# Fitting a minibinder to a CopG ribbon-helix-helix domain

A methionine at the end of one of the target's helices met three side chains of the starting binder: two isoleucines and a lysine. The target was a ribbon-helix-helix CopG domain-containing protein from Desulfovibrionaceae, possibly just one domain of it, and the binder was a 92-residue minibinder.

Target sequence: MPPKREKQLQFRVSEDESQQFRDAADLMDMGVSDCLRKAAKLGIAQMLSCPELRSLELEYVPGTKENQ

Starting binder: GEKEKIERQIPIGKNIIEIEFEIIGDPDDYEHEIEIYIYAPPGGNPIGKFNLRMPRLSKEEADRVKEIVKKTNSKDVIYLLIFLLILNKILN

This is the structural model for those sequences.
């Protein structure tokens, strides 16, 4: 019996963030909401088991310098 | 410094995504990072790169993170990267 999704969470994002989230969802061949929900569920579980993940400095660089 | 390269191809829906990990550890200077290149489709230029730096972790903690990345299912690594991207954006 699948659980019902009766609650809604909302947050504001910048245009750049919105585009990054949409690009990530496209990469995963998913809707944006489904992609973000799955990423959050897996990420929260990992962070609870490995709190060191909070201390990572993450940077994403679109494209490459190979074209230079 | 020592480098370890791991390459995985992941079929996701109609897409094929390639992830190339460059895992860098230097026991003498505590510089620890993971570079993750994303290709969609494989065989071309990468569409992007994640840099994961661990400047505040001990060698033991950094080794644990590197082991998690190496042993985590490749699809789940992508979700973890998306989550960390979201977390970084919200907290900053």
């Amino acid at each position: 019996m699948p659980p019902k999704r009766e609650k809604q969470l909302q947050f504001r994002v910048s245009e750049d963030e919105s585009q990054q989230f949409r690009d990530a969802a496209d990469l995963m061949d998913m809707g944006v909401s489904d992609c973000l929900r799955k990423a959050a569920k897996l990420g929260i579980a990992q962070m609870l088991s490995c709190p060191e993940l909070r201390s990572l400095e993450l940077e994403y660089v679109p494209g490459t310098k190979e074209n230079q | 410094g020592e480098k370890e390269k791991i390459e995985r191809q992941i079929p996701i829906g109609k897409n094929i995504i390639e992830i190339e990990f460059e895992i860098i550890g230097d026991p003498d200077d505590y510089e620890h990072e993971i570079e993750i290149y994303i290709y969609a489709p494989p065989g071309g230029n990468p569409i992007g790169k994640f840099n994961l730096r661990m400047p505040r972790l001990s060698k033991e903690e950094a080794d644990r993170v590197k082991e998690i990345v190496k042993k985590t299912n490749s699809k789940d690594v992508i979700y973890l990267l998306i989550f960390l991207l979201i977390l970084n954006k919200i907290l900053n």

In the starting model, the binder's fourth strand paired with a target strand through backbone hydrogen bonds, while its second helix lay against the target's helices. All structures were computed, and so was every verdict on whether a change strengthened, weakened or preserved binding. Each variant was made from the current lead and compared with it. Changes always refer to binder residues.

## The paired strand and the helices

The first variant combined F50K and I78A, and the predicted effect on binding was a large reduction. No reliable bound pose emerged. F50, on strand 4, had rested against target L58 and Y60, while I78, in helix 2, had touched that methionine, M28. A charged lysine and a short alanine probably covered these nonpolar surfaces poorly, though their effects could not be separated.

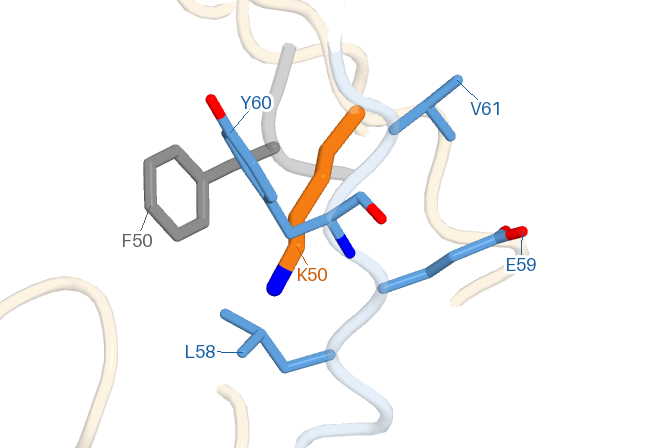
F50K, overlaid on the earlier pose near target L58 and Y60, with the old side chain gray, the new one orange and target residues blue. Only one of the repeated predictions is pictured each time, with dashes for its possible hydrogen bonds; the discussion ignores those that don't recur across predictions.

According to the prediction, K49E with F83R bound far worse than the current lead. The model could not place this variant with confidence. K49, on strand 4, had bonded to target V61 through its backbone, which glutamate could also do in principle. F83, in helix 2, had covered target A39, A40, G43, I44 and M47, so putting arginine's charge on that nonpolar patch was the likelier problem.

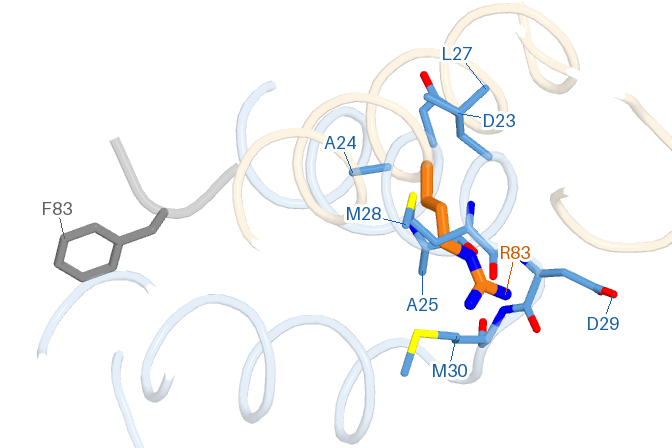
F83R, overlaid on the earlier pose, with target A24, L27 and M28 among the residues drawn.

Predicted affinity fell sharply for I47Q with V65H. Again, no dependable complex formed. I47, on strand 4, had made a backbone hydrogen bond to target G63, and V65, in helix 1, had touched target L56. Both changes replaced branched hydrocarbons with polar groups, which may have loosened the packing. The starting design remained the lead.

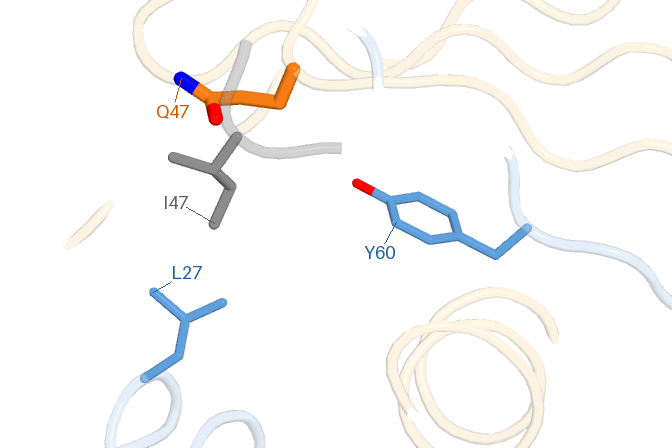
I47Q beside target L27 and Y60.

## Around target L27 and M28

For N15R with I68T, the computed outlook was positive. N15, on strand 2, had only grazed target D26 and L27, whereas arginine hydrogen-bonded to both backbones and lay against L27. Its long, positive side chain plausibly suited the carbonyls exposed at the end of a helix. In helix 1, T68 kept the contact with target C50 that isoleucine had made. Both changes were carried forward.

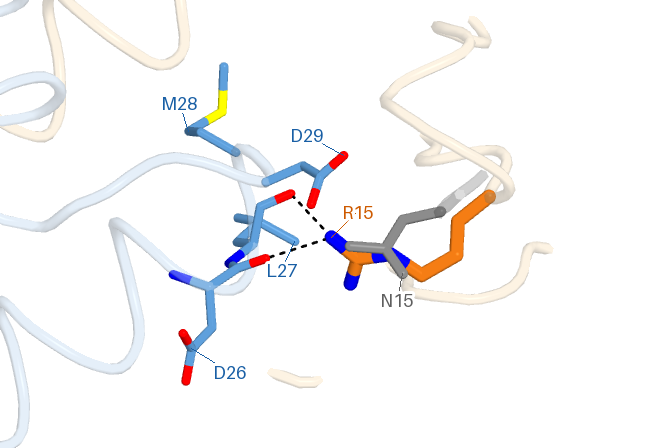
N15R near target D26, L27, M28 and D29.

Next came I12A with P41E, a predicted step back from the current lead. On strand 1, alanine still touched target M28, but binder K75 lost its contact with that residue. Neither proline nor glutamate at loop position 41 engaged the target steadily. Thinner cover over M28 may have outweighed the few contacts gained elsewhere.

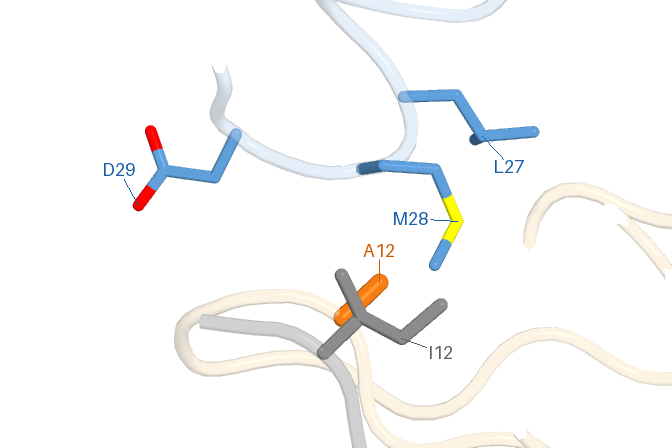
I12A near target L27, M28 and D29.

The modelled effect of I78M with I82V, both in helix 2, was a reduction in binding. M78 preserved the contact with target M28. Valine, one carbon shorter than isoleucine, kept target A39 but no longer reached A24, and binder L87 lost target M47. The helix may have fitted less snugly, and the lead stayed as it was.

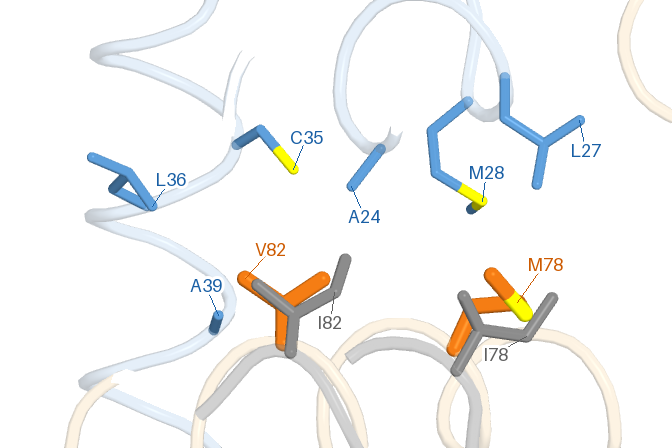
I82V and I78M among target A24, L27, M28 and A39.

## The margins of the site

K49R with T68F was predicted to bind better than the current lead. R49 kept the strand's backbone bond to target V61 and added side-chain packing there. Where threonine had touched only target C50, F68 spanned Q46, C50 and L53, suggesting room for a broad aromatic ring. Binder D76 also gained a hydrogen bond to target Q46, although two contacts with target L56 and L58 were lost. This variant became the lead.

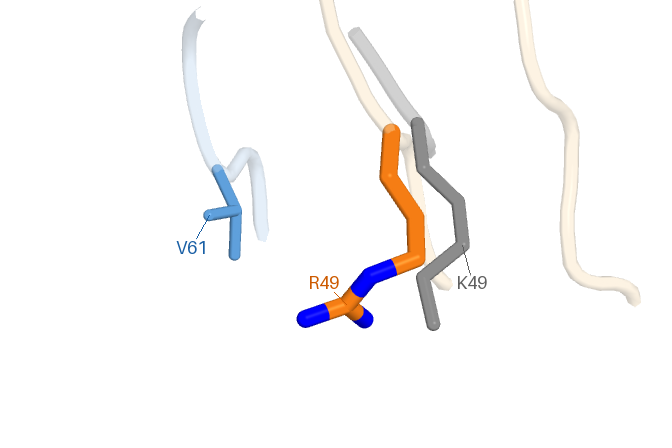
K49R beside target V61.

Predicted affinity dropped steeply with I12D and K89E. Aspartate at position 12 lost steady contact with target M28. K89, late in helix 2, had lain against target E17 and F21, and its replacement put a negative charge next to the negative E17. Both lost packing and charge repulsion probably contributed.

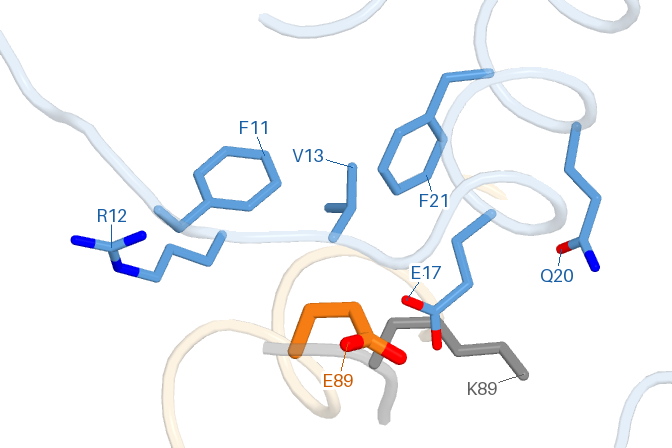
K89E near target F11, E17 and F21.

The computed outlook for R15N, N45D and N73L together was negative. N15 kept the hydrogen bonds to the backbone of target D26 and L27 but lacked arginine's packing against L27. In the loops, D45 made firmer contact with target T64 than asparagine had, and position 73 had no steady contact before or after. Arginine's value may therefore have lain partly in its long nonpolar stem, though three changes blurred the comparison.

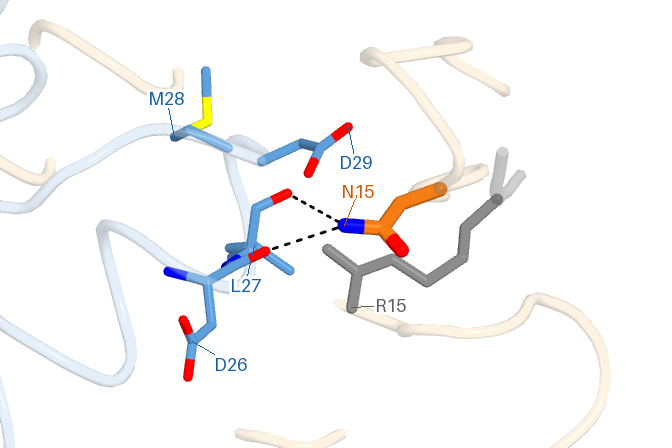
R15N near target D26, L27, M28 and D29.

## Strand 4, its loop and early helix 2

L57Y with Y79D marked a large predicted regression. No credible pose was found. L57, in the loop after strand 4, had touched target S55. Y79, in helix 2, had spread across target M28, M30, K38, A39 and L42. A short, charged aspartate could hardly replace that ring, making Y79D the stronger suspect.

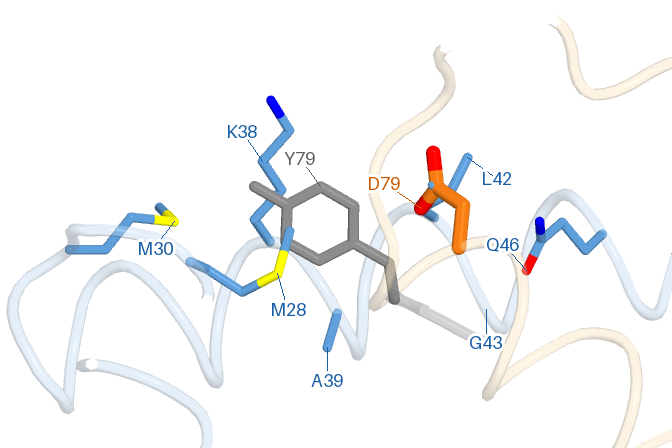
Y79D, overlaid on the earlier pose near target M28, M30, K38, A39 and L42.

Together, A40L, L52F and P55M caused a large reduction in predicted binding. The complex could not be modelled confidently. Loop residue A40 had brushed target L27, L52 on strand 4 had contacted target L56 and L58, and loop residue P55 had rested on target E57. Larger side chains may have crowded the interface, or the loop may have needed proline's rigidity.

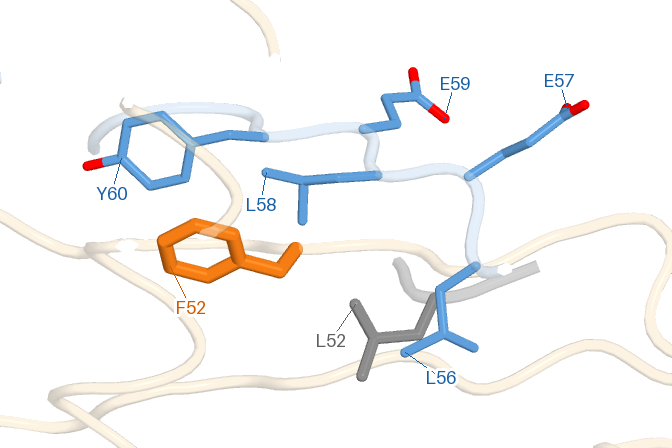
L52F, overlaid on the earlier pose along target L56 to Y60.

The variant with R15K, R53M and Y79E was expected to bind far worse than the current lead. It too lacked a trustworthy pose. R15 had held target D26 and L27, and R53, on strand 4, had paired with the backbone of target E57. This was the second acid tried at position 79, and the nearby target K38 apparently could not make up for losing the ring, although neither acid was tested alone.

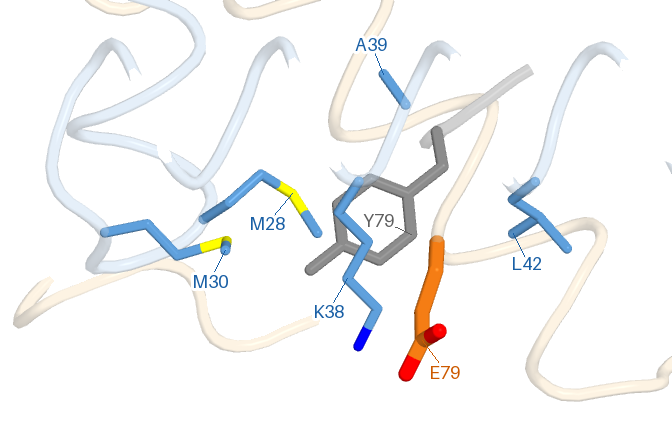
Y79E, overlaid on the earlier pose near target M28, M30, K38, A39 and L42.

Predicted affinity stayed about the same with R49E and I78L. E49 lost side-chain packing on target V61 but retained the backbone bond, and L78 still touched target M28. This tolerance of a charge reversal suggested that position 49 worked mainly through its backbone. It also pointed, without proof, to F83R as the cause of the earlier loss and T68F as the cause of the earlier gain. Neither new change was kept.

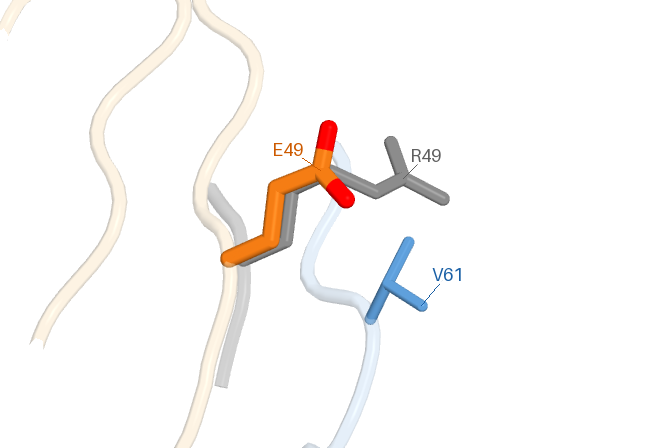
R49E beside target V61.

For E61N with D76R, the computed outlook was strongly negative. In helix 1, N61 still touched target E52 and removed a pairing of like charges, which might have seemed helpful. In helix 2, R76 kept the hydrogen bond to target Q46 but lost aspartate's contact with target L42. These small shifts did not explain so large a drop.

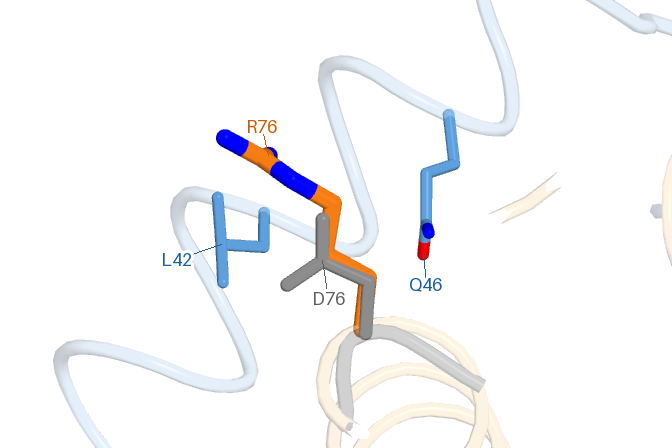
D76R near target L42 and Q46.

## Along the two binder helices

I23Y, L85M and N88K together were a predicted improvement on the current lead. Position 23, on strand 2, had no steady target contact either way. In helix 2, M85 kept target F21 and L58 but gave up Y60. K88 hydrogen-bonded to the backbone of target L58, which asparagine had scarcely reached, and binder I86 gained target F11. Lysine's length offered a plausible explanation, but no change was isolated. All three were carried forward.

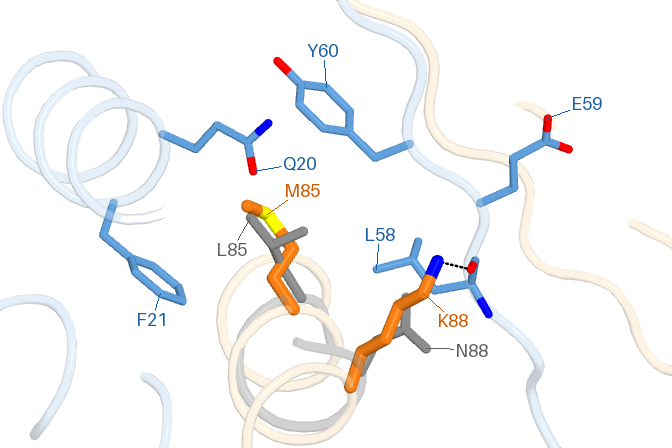
L85M and N88K near target F21, L58 and Y60.

The modelled effect of E20D with V65Q was a large reduction in binding. On strand 2, the shorter aspartate lost glutamate's salt bridge to target K65. Q65 hydrogen-bonded to target E52, which valine had merely touched, and reached target L53, but binder F68 lost target C50 and L53. The new bond seemingly did not repay the lost salt bridge and ring packing.

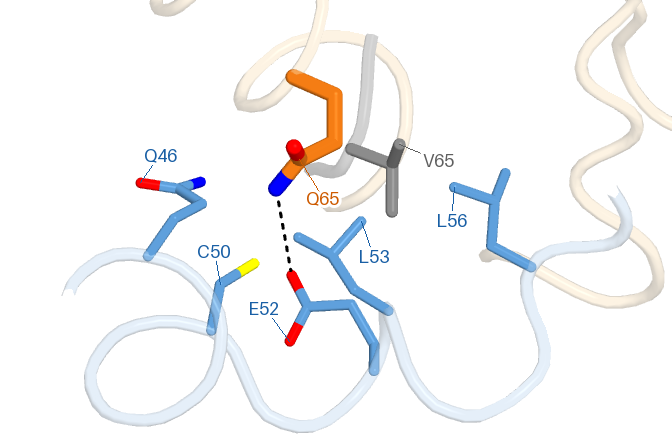
V65Q near target C50, E52, L53 and L56.

According to the prediction, K75L with I86P bound far worse than the current lead. No convincing pose remained. K75 had touched target M28, and I86 had nestled among target F11, F21 and L36. Both lay in helix 2, where proline, lacking a backbone hydrogen-bond donor, probably distorted the helix as well as removing nonpolar bulk.

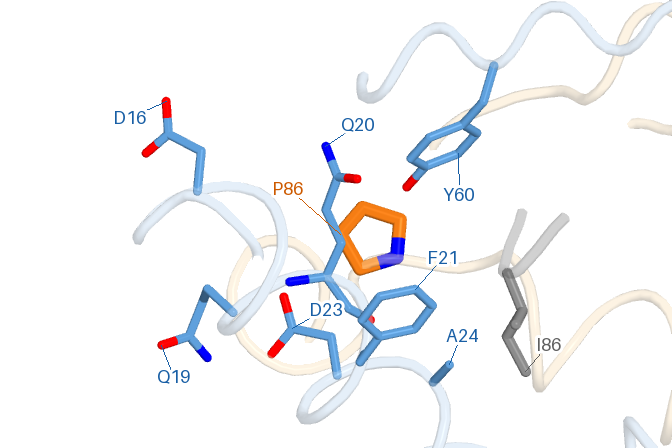
I86P, overlaid on the earlier pose near target Q20, F21 and A24.

Predicted affinity went far down for L57Q with F83L. Q57 turned a packing contact with target S55 into a hydrogen bond. L83 kept target A40 and G43 but lost A39, I44 and M47. This suggested that a nonpolar side chain alone was not enough at position 83, and that the patch needed the breadth of a ring.

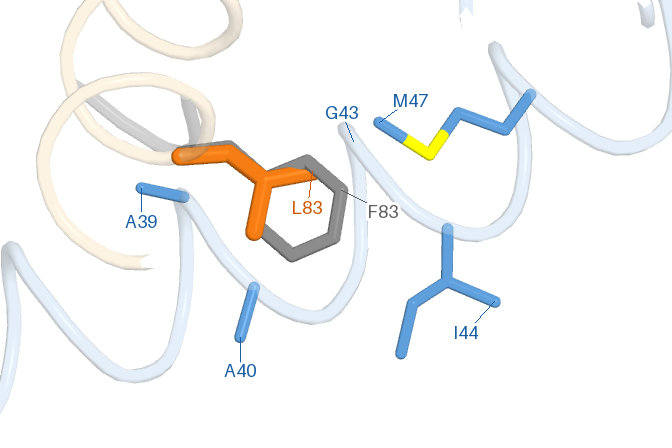
F83L near target A39, A40, G43, I44 and M47.

## What the target wants from a binder

The best design carried N15R, I23Y, K49R, I68F, L85M and N88K relative to the start. It was predicted to bind far better than the starting design, with a confidently modelled interface.

Final binder: GEKEKIERQIPIGKRIIEIEFEYIGDPDDYEHEIEIYIYAPPGGNPIGRFNLRMPRLSKEEADRVKEFVKKTNSKDVIYLLIFLMILKKILN

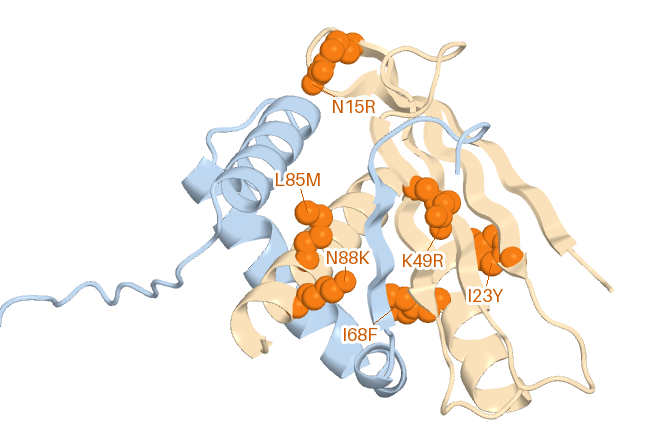
The final complex, with the target pale blue, the binder pale orange and side chains that differ from the start as orange spheres.

Most changes were tested in groups, so the lessons for single positions are inferences. The predictions favored an intact helix 2 with broad rings at binder Y79 and F83, covering the target's methionines and small helix residues. They also favored isoleucine at binder 82 and 86, and sizeable nonpolar side chains at 12 and 78 around target M28.

Along strand 4, the predictions favored backbone pairing at binder 47, 49, 51 and 53, with F50 and L52 providing nonpolar packing. Position 49 appeared to accept either charge. At the margins, they favored an aromatic ring at binder 68 and long charged side chains that reached their partners: R15 and K88 to the target backbone, E20 to target K65, and K89 to target E17.

The choices to avoid, on these predictions, were charges on the nonpolar patches, smaller side chains at binder 79 or 83, an acid facing target E17, polar replacements for binder V65, and proline within helix 2.